Designing a minibinder against an RNA 2',3'-cyclic phosphodiesterase

The surface covered by this minibinder was a patchwork of strands and loops, with aromatic side chains set among many arginines. It belonged to an RNA 2',3'-cyclic phosphodiesterase from Polyangiaceae.

The target sequence: MRVFVAVEPGADQLRKINSFVEKLTPKAPSAKWVDPAGLHVSLAFLGDIAEERLPLVIAAAESASALHRPLTLRLGKGGVFGAGRRPRVLWLEVTGDVDELGAVRRDLEQALAMSTGYVPEMERFEPHLTLARSRDPRGDTALETCAQMLADEDFGEVRVAELVVYQSELTPKGARYTVMARAPLTALLQV

The starting binder, 65 residues long: MKTREEEIAIERIMNRLQYWFDPDDFGSFPSNAEIRQILQAMDSSELEKLAKMDADELFDWFLKQ

This is the structural model for those sequences.
């Protein structure tokens, strides 16, 4: 089973983003658009794992989430991975408590390494919310047009109170995400 | 035959690519399995070079394979 750990935007942010995305899809008709219900900010991708290892992934997510308080993120302007060359991924910028999100990701990766042998990527955390990917591995220049339409957008604050463990399945209609567990951010700072 | 250090480099390269996009989603791009086979055939010097690349540079490199 294909598994990853992420955080979700709130229902209000999902609605605003998806309303705007409806204006974008005609501009990039060849792109692979992320299912509106599956929008997320990825922290770790484990790939294909044996099903019996899923409890270890859930326990690692819970171990990491217990160390951190809820976060406030902000979903901002659009950007493109591969801009000016081979535009491959259209995304929304994530700002706000990104240093704290980076700390959550580091603790998550360490817990996954201890329990599953996951190899941490300890550098260059660039949190983003993917809207679309090019179908052509050489890029899709229409994604740059979509990013320009998003250049001044601000979708507001997202309260992140939990990590989400997802299963990803490739279907003929695209990737489908199933929630396997939710791990609350439960650390409280004492005054 | 891969050392522990070479295995770690391979997994980091795989994770760096997959953080941005899934190679299996592209029909004309090497699959995750094919990328892993390519990396398994590389020596330590070659793996070290790839391990310093960002995801965009890695994707460009694999397009040429």

Nothing was measured: every structure and effect described here was computed. Each candidate was made by mutating the template, the best binder so far, and was compared with it.

1. Aspartate in place of Phe21, in helix 1, gave a large predicted loss. The phenylalanine had rested on the target's Phe81 and Val89, and the candidate could not be placed reliably. A small, charged side chain was probably a poor partner for that hydrophobic patch.

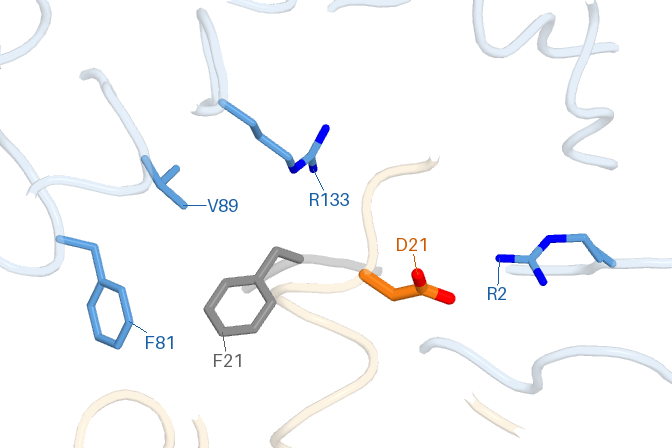
Aspartate in place of Phe21, overlaid on the earlier pose near the target's Phe81 and Val89, with the old side chain gray, the new one orange and target residues blue. The close-ups each come from a single predicted structure, whose polar contacts are dashed; the text goes by what most predictions agree on, which may be fewer bonds.

2. Valine in place of Ala55, in helix 4, brought a predicted loss. Both side chains touched the target's Phe81, so the extra bulk won no new partner and may have crowded the site.

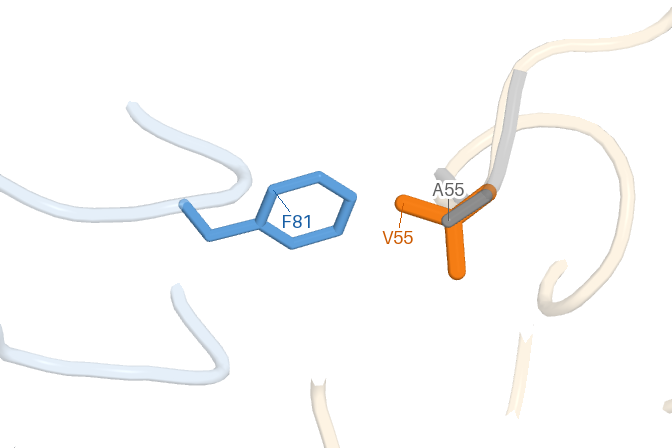
Valine in place of Ala55, beside the target's Phe81.

3. Phenylalanine in place of Ala55 was also a predicted loss. It kept the contact with the target's Phe81, and the binder's Phe26 additionally reached the target's Ser134. The contacts offered no explanation, though both mutations suggested little room at position 55.

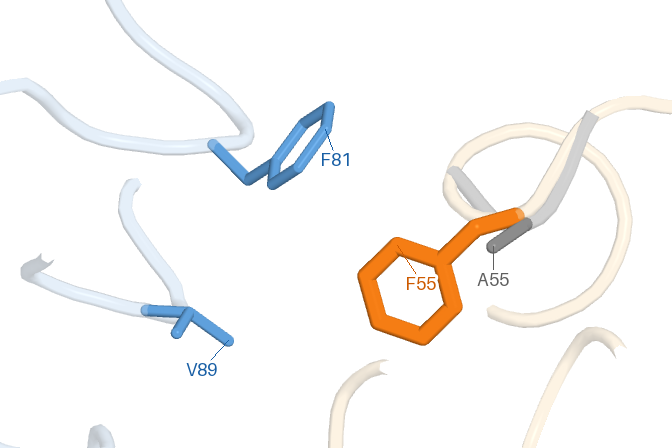
Phenylalanine in place of Ala55, with the target's Phe81 and Val89.

4. Arginine in place of Tyr19, asparagine in place of Asp24, proline in place of Lys52 and arginine in place of Asp56 together caused a large predicted loss. No dependable pose emerged. Tyr19 had lain against the target's Phe125, Glu126 and His128, while Asp24 had paired with the target's Arg2, and Asp56 with its Arg85 and Arg88. Charge repulsion was plausible, as was proline disrupting helix 3, but no cause was isolated.

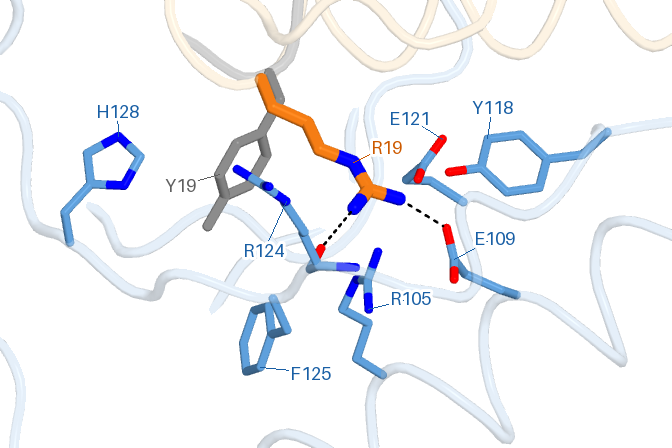
Arginine in place of Tyr19, with the target's Glu121, Phe125 and His128.

5. The next candidate had histidine in place of Gln18, tryptophan in place of Phe21, alanine in place of Asp24 and glutamate in place of Leu63. The predicted loss was large, and the pose uncertain. The mutations removed the acid facing the target's Arg2 and altered side chains that had met its Phe45, Phe81 and Pro137; any could have mattered.

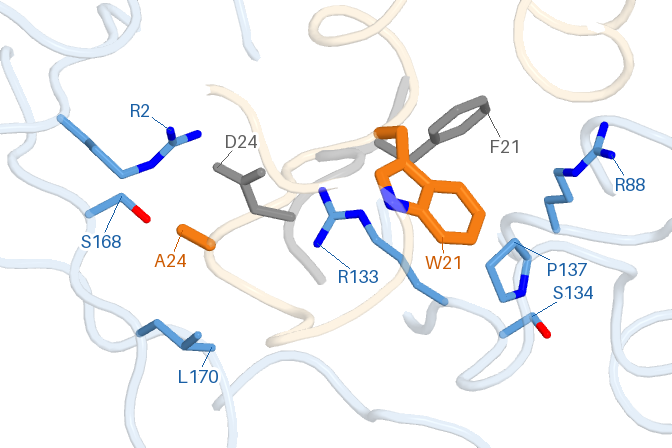
Tryptophan in place of Phe21 and alanine in place of Asp24, with the target's Arg2, Arg88 and Arg133.

6. Tyrosine in place of each of Arg16, Ala55 and Leu63, with lysine in place of Phe59, produced a large predicted loss. The binder's position was unresolved. Arg16 had formed a salt bridge with the target's Glu121, and Phe59 had leaned on the target's Arg88 and Pro137, where a positive lysine was perhaps unwelcome.

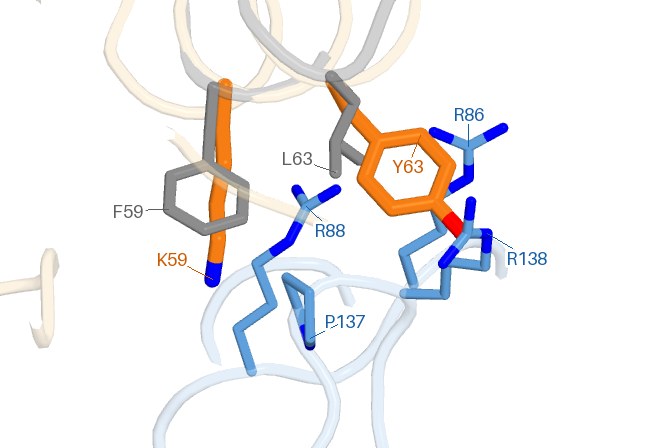
Tyrosine in place of Leu63 and lysine in place of Phe59, overlaid on the earlier pose near the target's Arg88 and Pro137.

7. With aspartate in place of Asn15, glutamate in place of Asp22, glutamine in place of Asp25 and phenylalanine in place of Leu63, the predicted loss was large. Asn15 had hydrogen-bonded to the backbone of the target's Val119, and the two loop aspartates had paired with the target's Arg2 and Lys32. Without a trustworthy pose, the cause remained open.

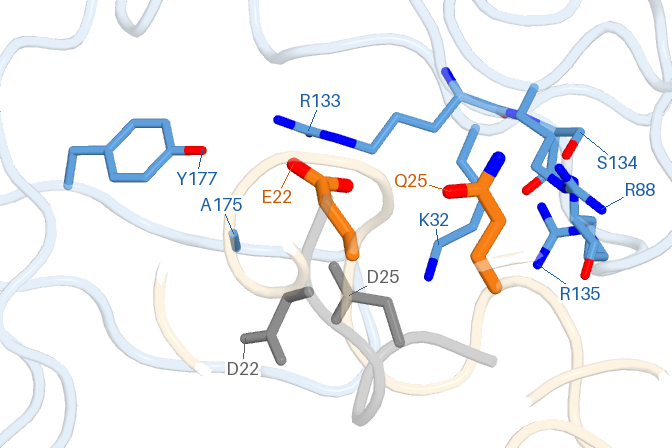
Glutamine in place of Asp25 and glutamate in place of Asp22, overlaid on the earlier pose near the target's Lys32 and Arg133.

8. Asparagine in place of Tyr19, in helix 1, led to a predicted loss. The tyrosine had packed against the target's Phe125, Glu126 and His128 and hydrogen-bonded to the Glu126 backbone. Asparagine only grazed the target's Ser42 and His128, apparently too short to fill the site.

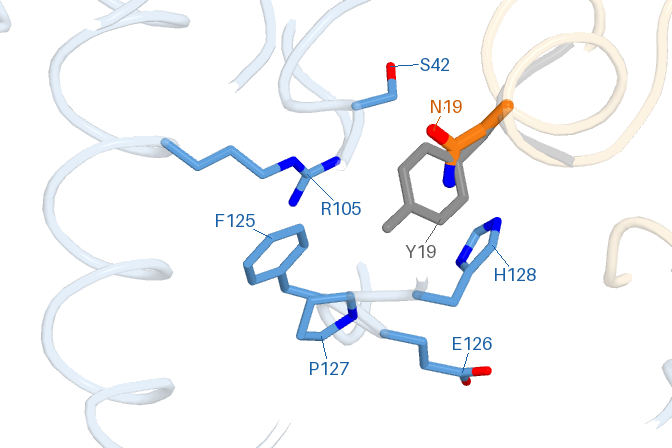
Asparagine in place of Tyr19, with the target's Ser42, Phe125, Glu126 and His128.

9. Tryptophan in place of Phe26, in the loop after helix 1, gave a predicted gain. The ring stayed on the target's Asp136 and Pro137, traded its Arg135 for Arg88, and added a hydrogen bond to its Ser134 backbone. The binder's Phe59 also reached the target's Phe81. Tryptophan's broader face and ring NH probably suited this partly polar site. This candidate became the template.

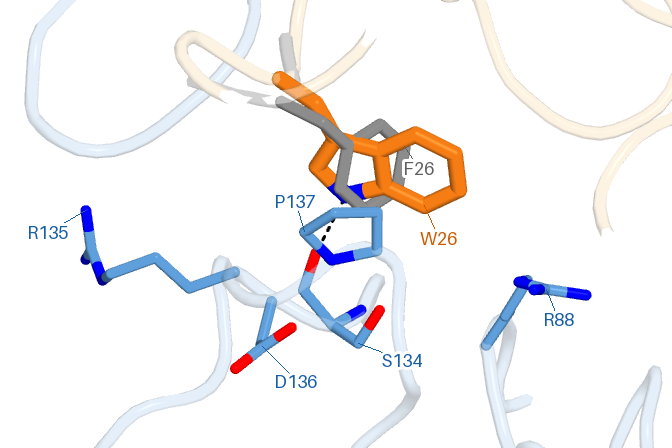
Tryptophan in place of Phe26, with the target's Arg88, Ser134 and Pro137.

10. Glycine in place of Arg12, valine in place of Gln18, glutamate in place of Asp54 and alanine in place of Leu63 added up to a large predicted loss. No convincing pose remained. Arg12 had covered the target's Val119, and Leu63 the target's Arg86, Pro137 and Arg138. Shrinking them may have cost packing, and glycine may have loosened helix 1.

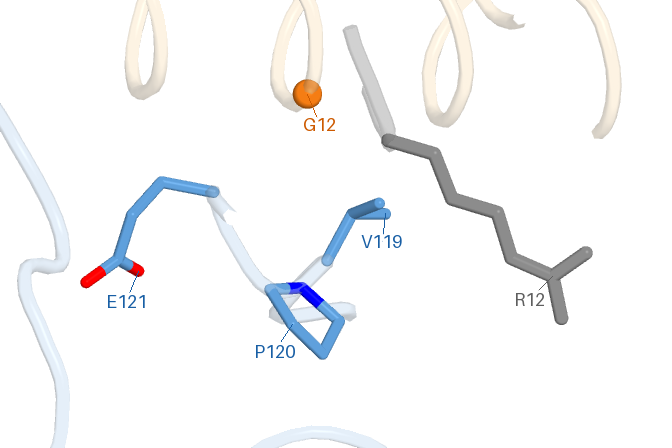
Glycine in place of Arg12, near the target's Val119, Pro120 and Glu121.

11. Lysine in place of Arg12, leucine in place of Arg16, glutamate in place of Asp22 and threonine in place of Ala55 resulted in a large predicted loss. The pose was in doubt. Leucine could not preserve the salt bridge to the target's Glu121, and position 55 grew again, but neither effect was separable from the rest.

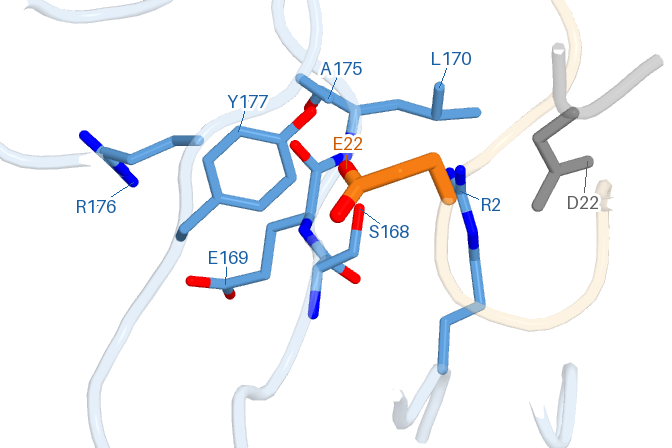
Glutamate in place of Asp22, overlaid on the earlier pose near the target's Arg2 and Tyr177.

12. For tyrosine in place of Trp20, in helix 1, the result was a predicted loss. Tyrosine kept the packing on the target's Phe81, Glu126 and His128 and gained a hydrogen bond to the Glu126 backbone. The binder's Tyr19, however, lost its own bond to that backbone and found the target's Ser42 instead. Rearranged neighbours may have outweighed the new bond.

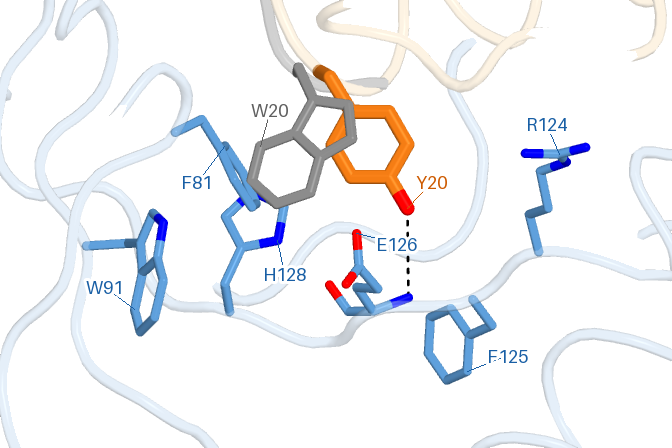
Tyrosine in place of Trp20, with the target's Phe81, Glu126 and His128.

13. Tyrosine in place of both Trp20 and Phe21, glutamine in place of Asp25 and glycine in place of Ser28 yielded a predicted gain. Tyr20 hydrogen-bonded to the target's Glu126. Tyr21 lay on the target's Phe81, Arg88 and Val89, whereas the template's Phe21 had sat on Arg133. Gln25 now covered that arginine and kept the backbone bond to the target's Lys32, while Gly28, like the serine, hardly met the target. The binder's Asp24 also regained its salt bridge with the target's Arg2. Since Tyr20 alone had been unfavorable, the benefit presumably depended on its companions. All four were carried into the new template.

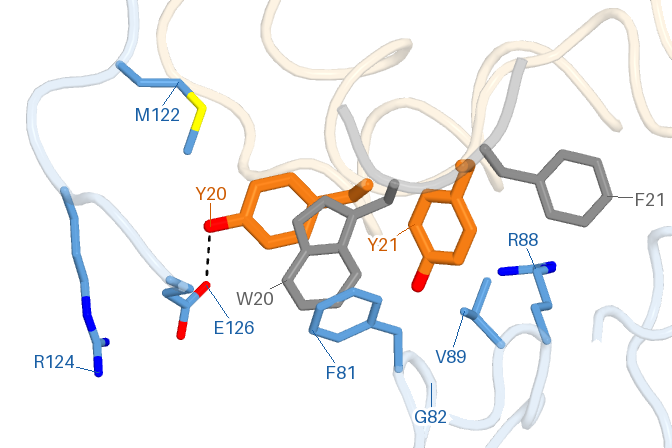
Tyrosine in place of Trp20 and of Phe21, with the target's Phe81, Arg88, Val89 and Glu126.

14. Leucine in place of Ala9, in helix 1, left the prediction essentially unchanged. Neither side chain made lasting contact with the target, and the template kept its alanine.

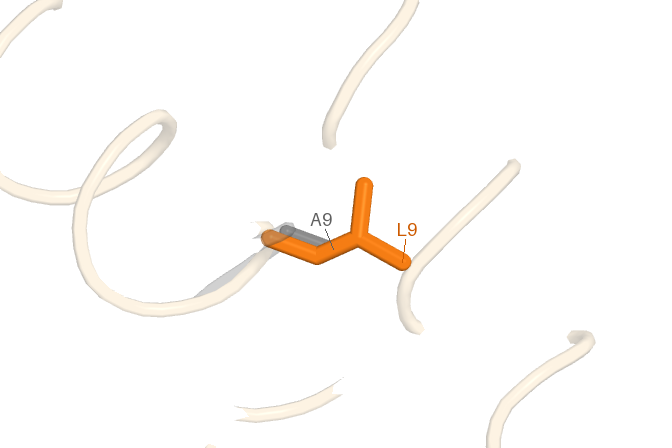
Leucine in place of Ala9, with no target residue near enough to draw.

15. Tryptophan in place of Tyr20, methionine in place of Trp26, isoleucine in place of Gly27 and leucine in place of Asp56 made for a predicted loss. Trp26 had touched the target's Arg88, Val89, Arg133 and Pro137 and bonded to its Ser134; methionine retained only Pro137. Position 20 lost its hydrogen bond to the target's Glu126. Leu56's new packing on the target's Phe81 and Gly82 seemingly could not compensate.

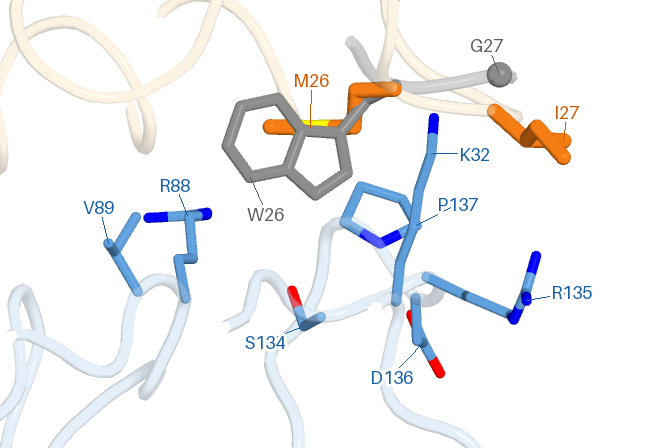
Methionine in place of Trp26 and isoleucine in place of Gly27, with the target's Arg88, Ser134 and Pro137.

16. Methionine in place of Phe29, in the loop, showed no clear predicted gain or loss. Packing on the target's Pro137 faded to a light touch, suggesting that this contact mattered little. The template kept its phenylalanine.

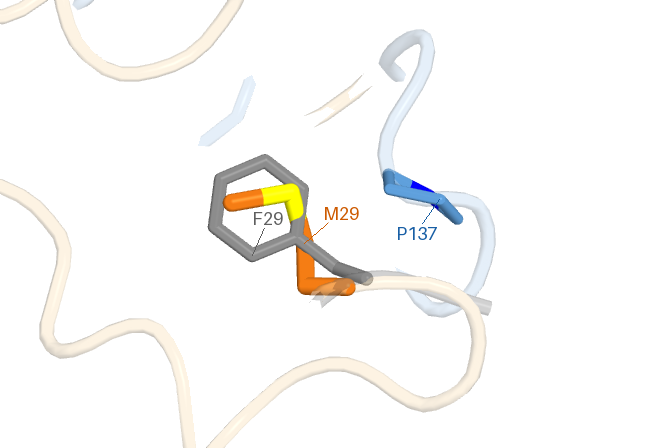
Methionine in place of Phe29, beside the target's Pro137.

17. Valine in place of Gln18, alanine in place of Asp24, histidine in place of Gln25 and tyrosine in place of Leu63 came out as a large predicted loss. Positions 18, 25 and 63 kept their target partners, but alanine gave up the salt bridge to the target's Arg2 and most contact with its Leu170. That was the likeliest cause, though it was never tested alone.

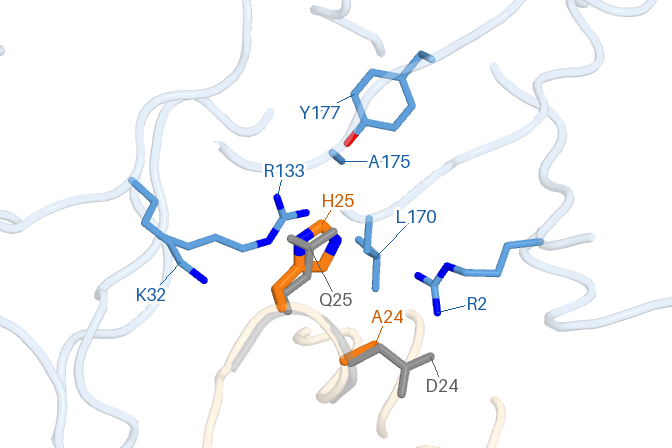
Histidine in place of Gln25 and alanine in place of Asp24, with the target's Arg2, Lys32 and Leu170.

The best design was candidate 13, a large predicted gain over the start with a confidently modelled interface. It carried Tyr20, Tyr21, Gln25, Trp26 and Gly28.

The final sequence: MKTREEEIAIERIMNRLQYYYDPDQWGGFPSNAEIRQILQAMDSSELEKLAKMDADELFDWFLKQ

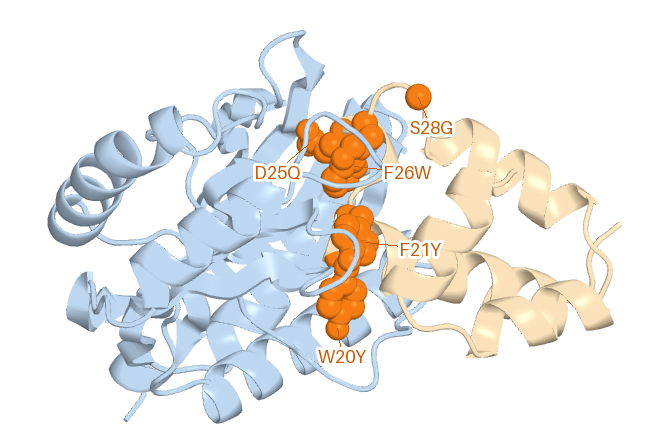
The final complex, with the target pale blue, the binder pale orange and side chains that differ from the start as orange spheres.

Overall, the predictions favored an aromatic centre on the binder: Tyr19 against the target's Phe125 and His128, Tyr20 and Tyr21 together around its Phe81, and Trp26 packing on its Arg88 and Pro137 while bonding to Ser134. Around this centre they favored complementary charges, with binder aspartates 22 and 24 facing the target's Arg2, aspartate 60 facing its Arg85 and Arg88, and arginine 16 facing its Glu121, although none was tested singly. The binder's Phe59 and Leu63 added hydrophobic cover over the target's Pro137, and positions 9 and 29 tolerated the mutations tried. The changes to avoid, by these predictions, were small polar side chains at 19 or 21, anything bulkier than alanine at 55, tyrosine at 20 without its accompanying mutations and, less certainly, removal of the acid at 24.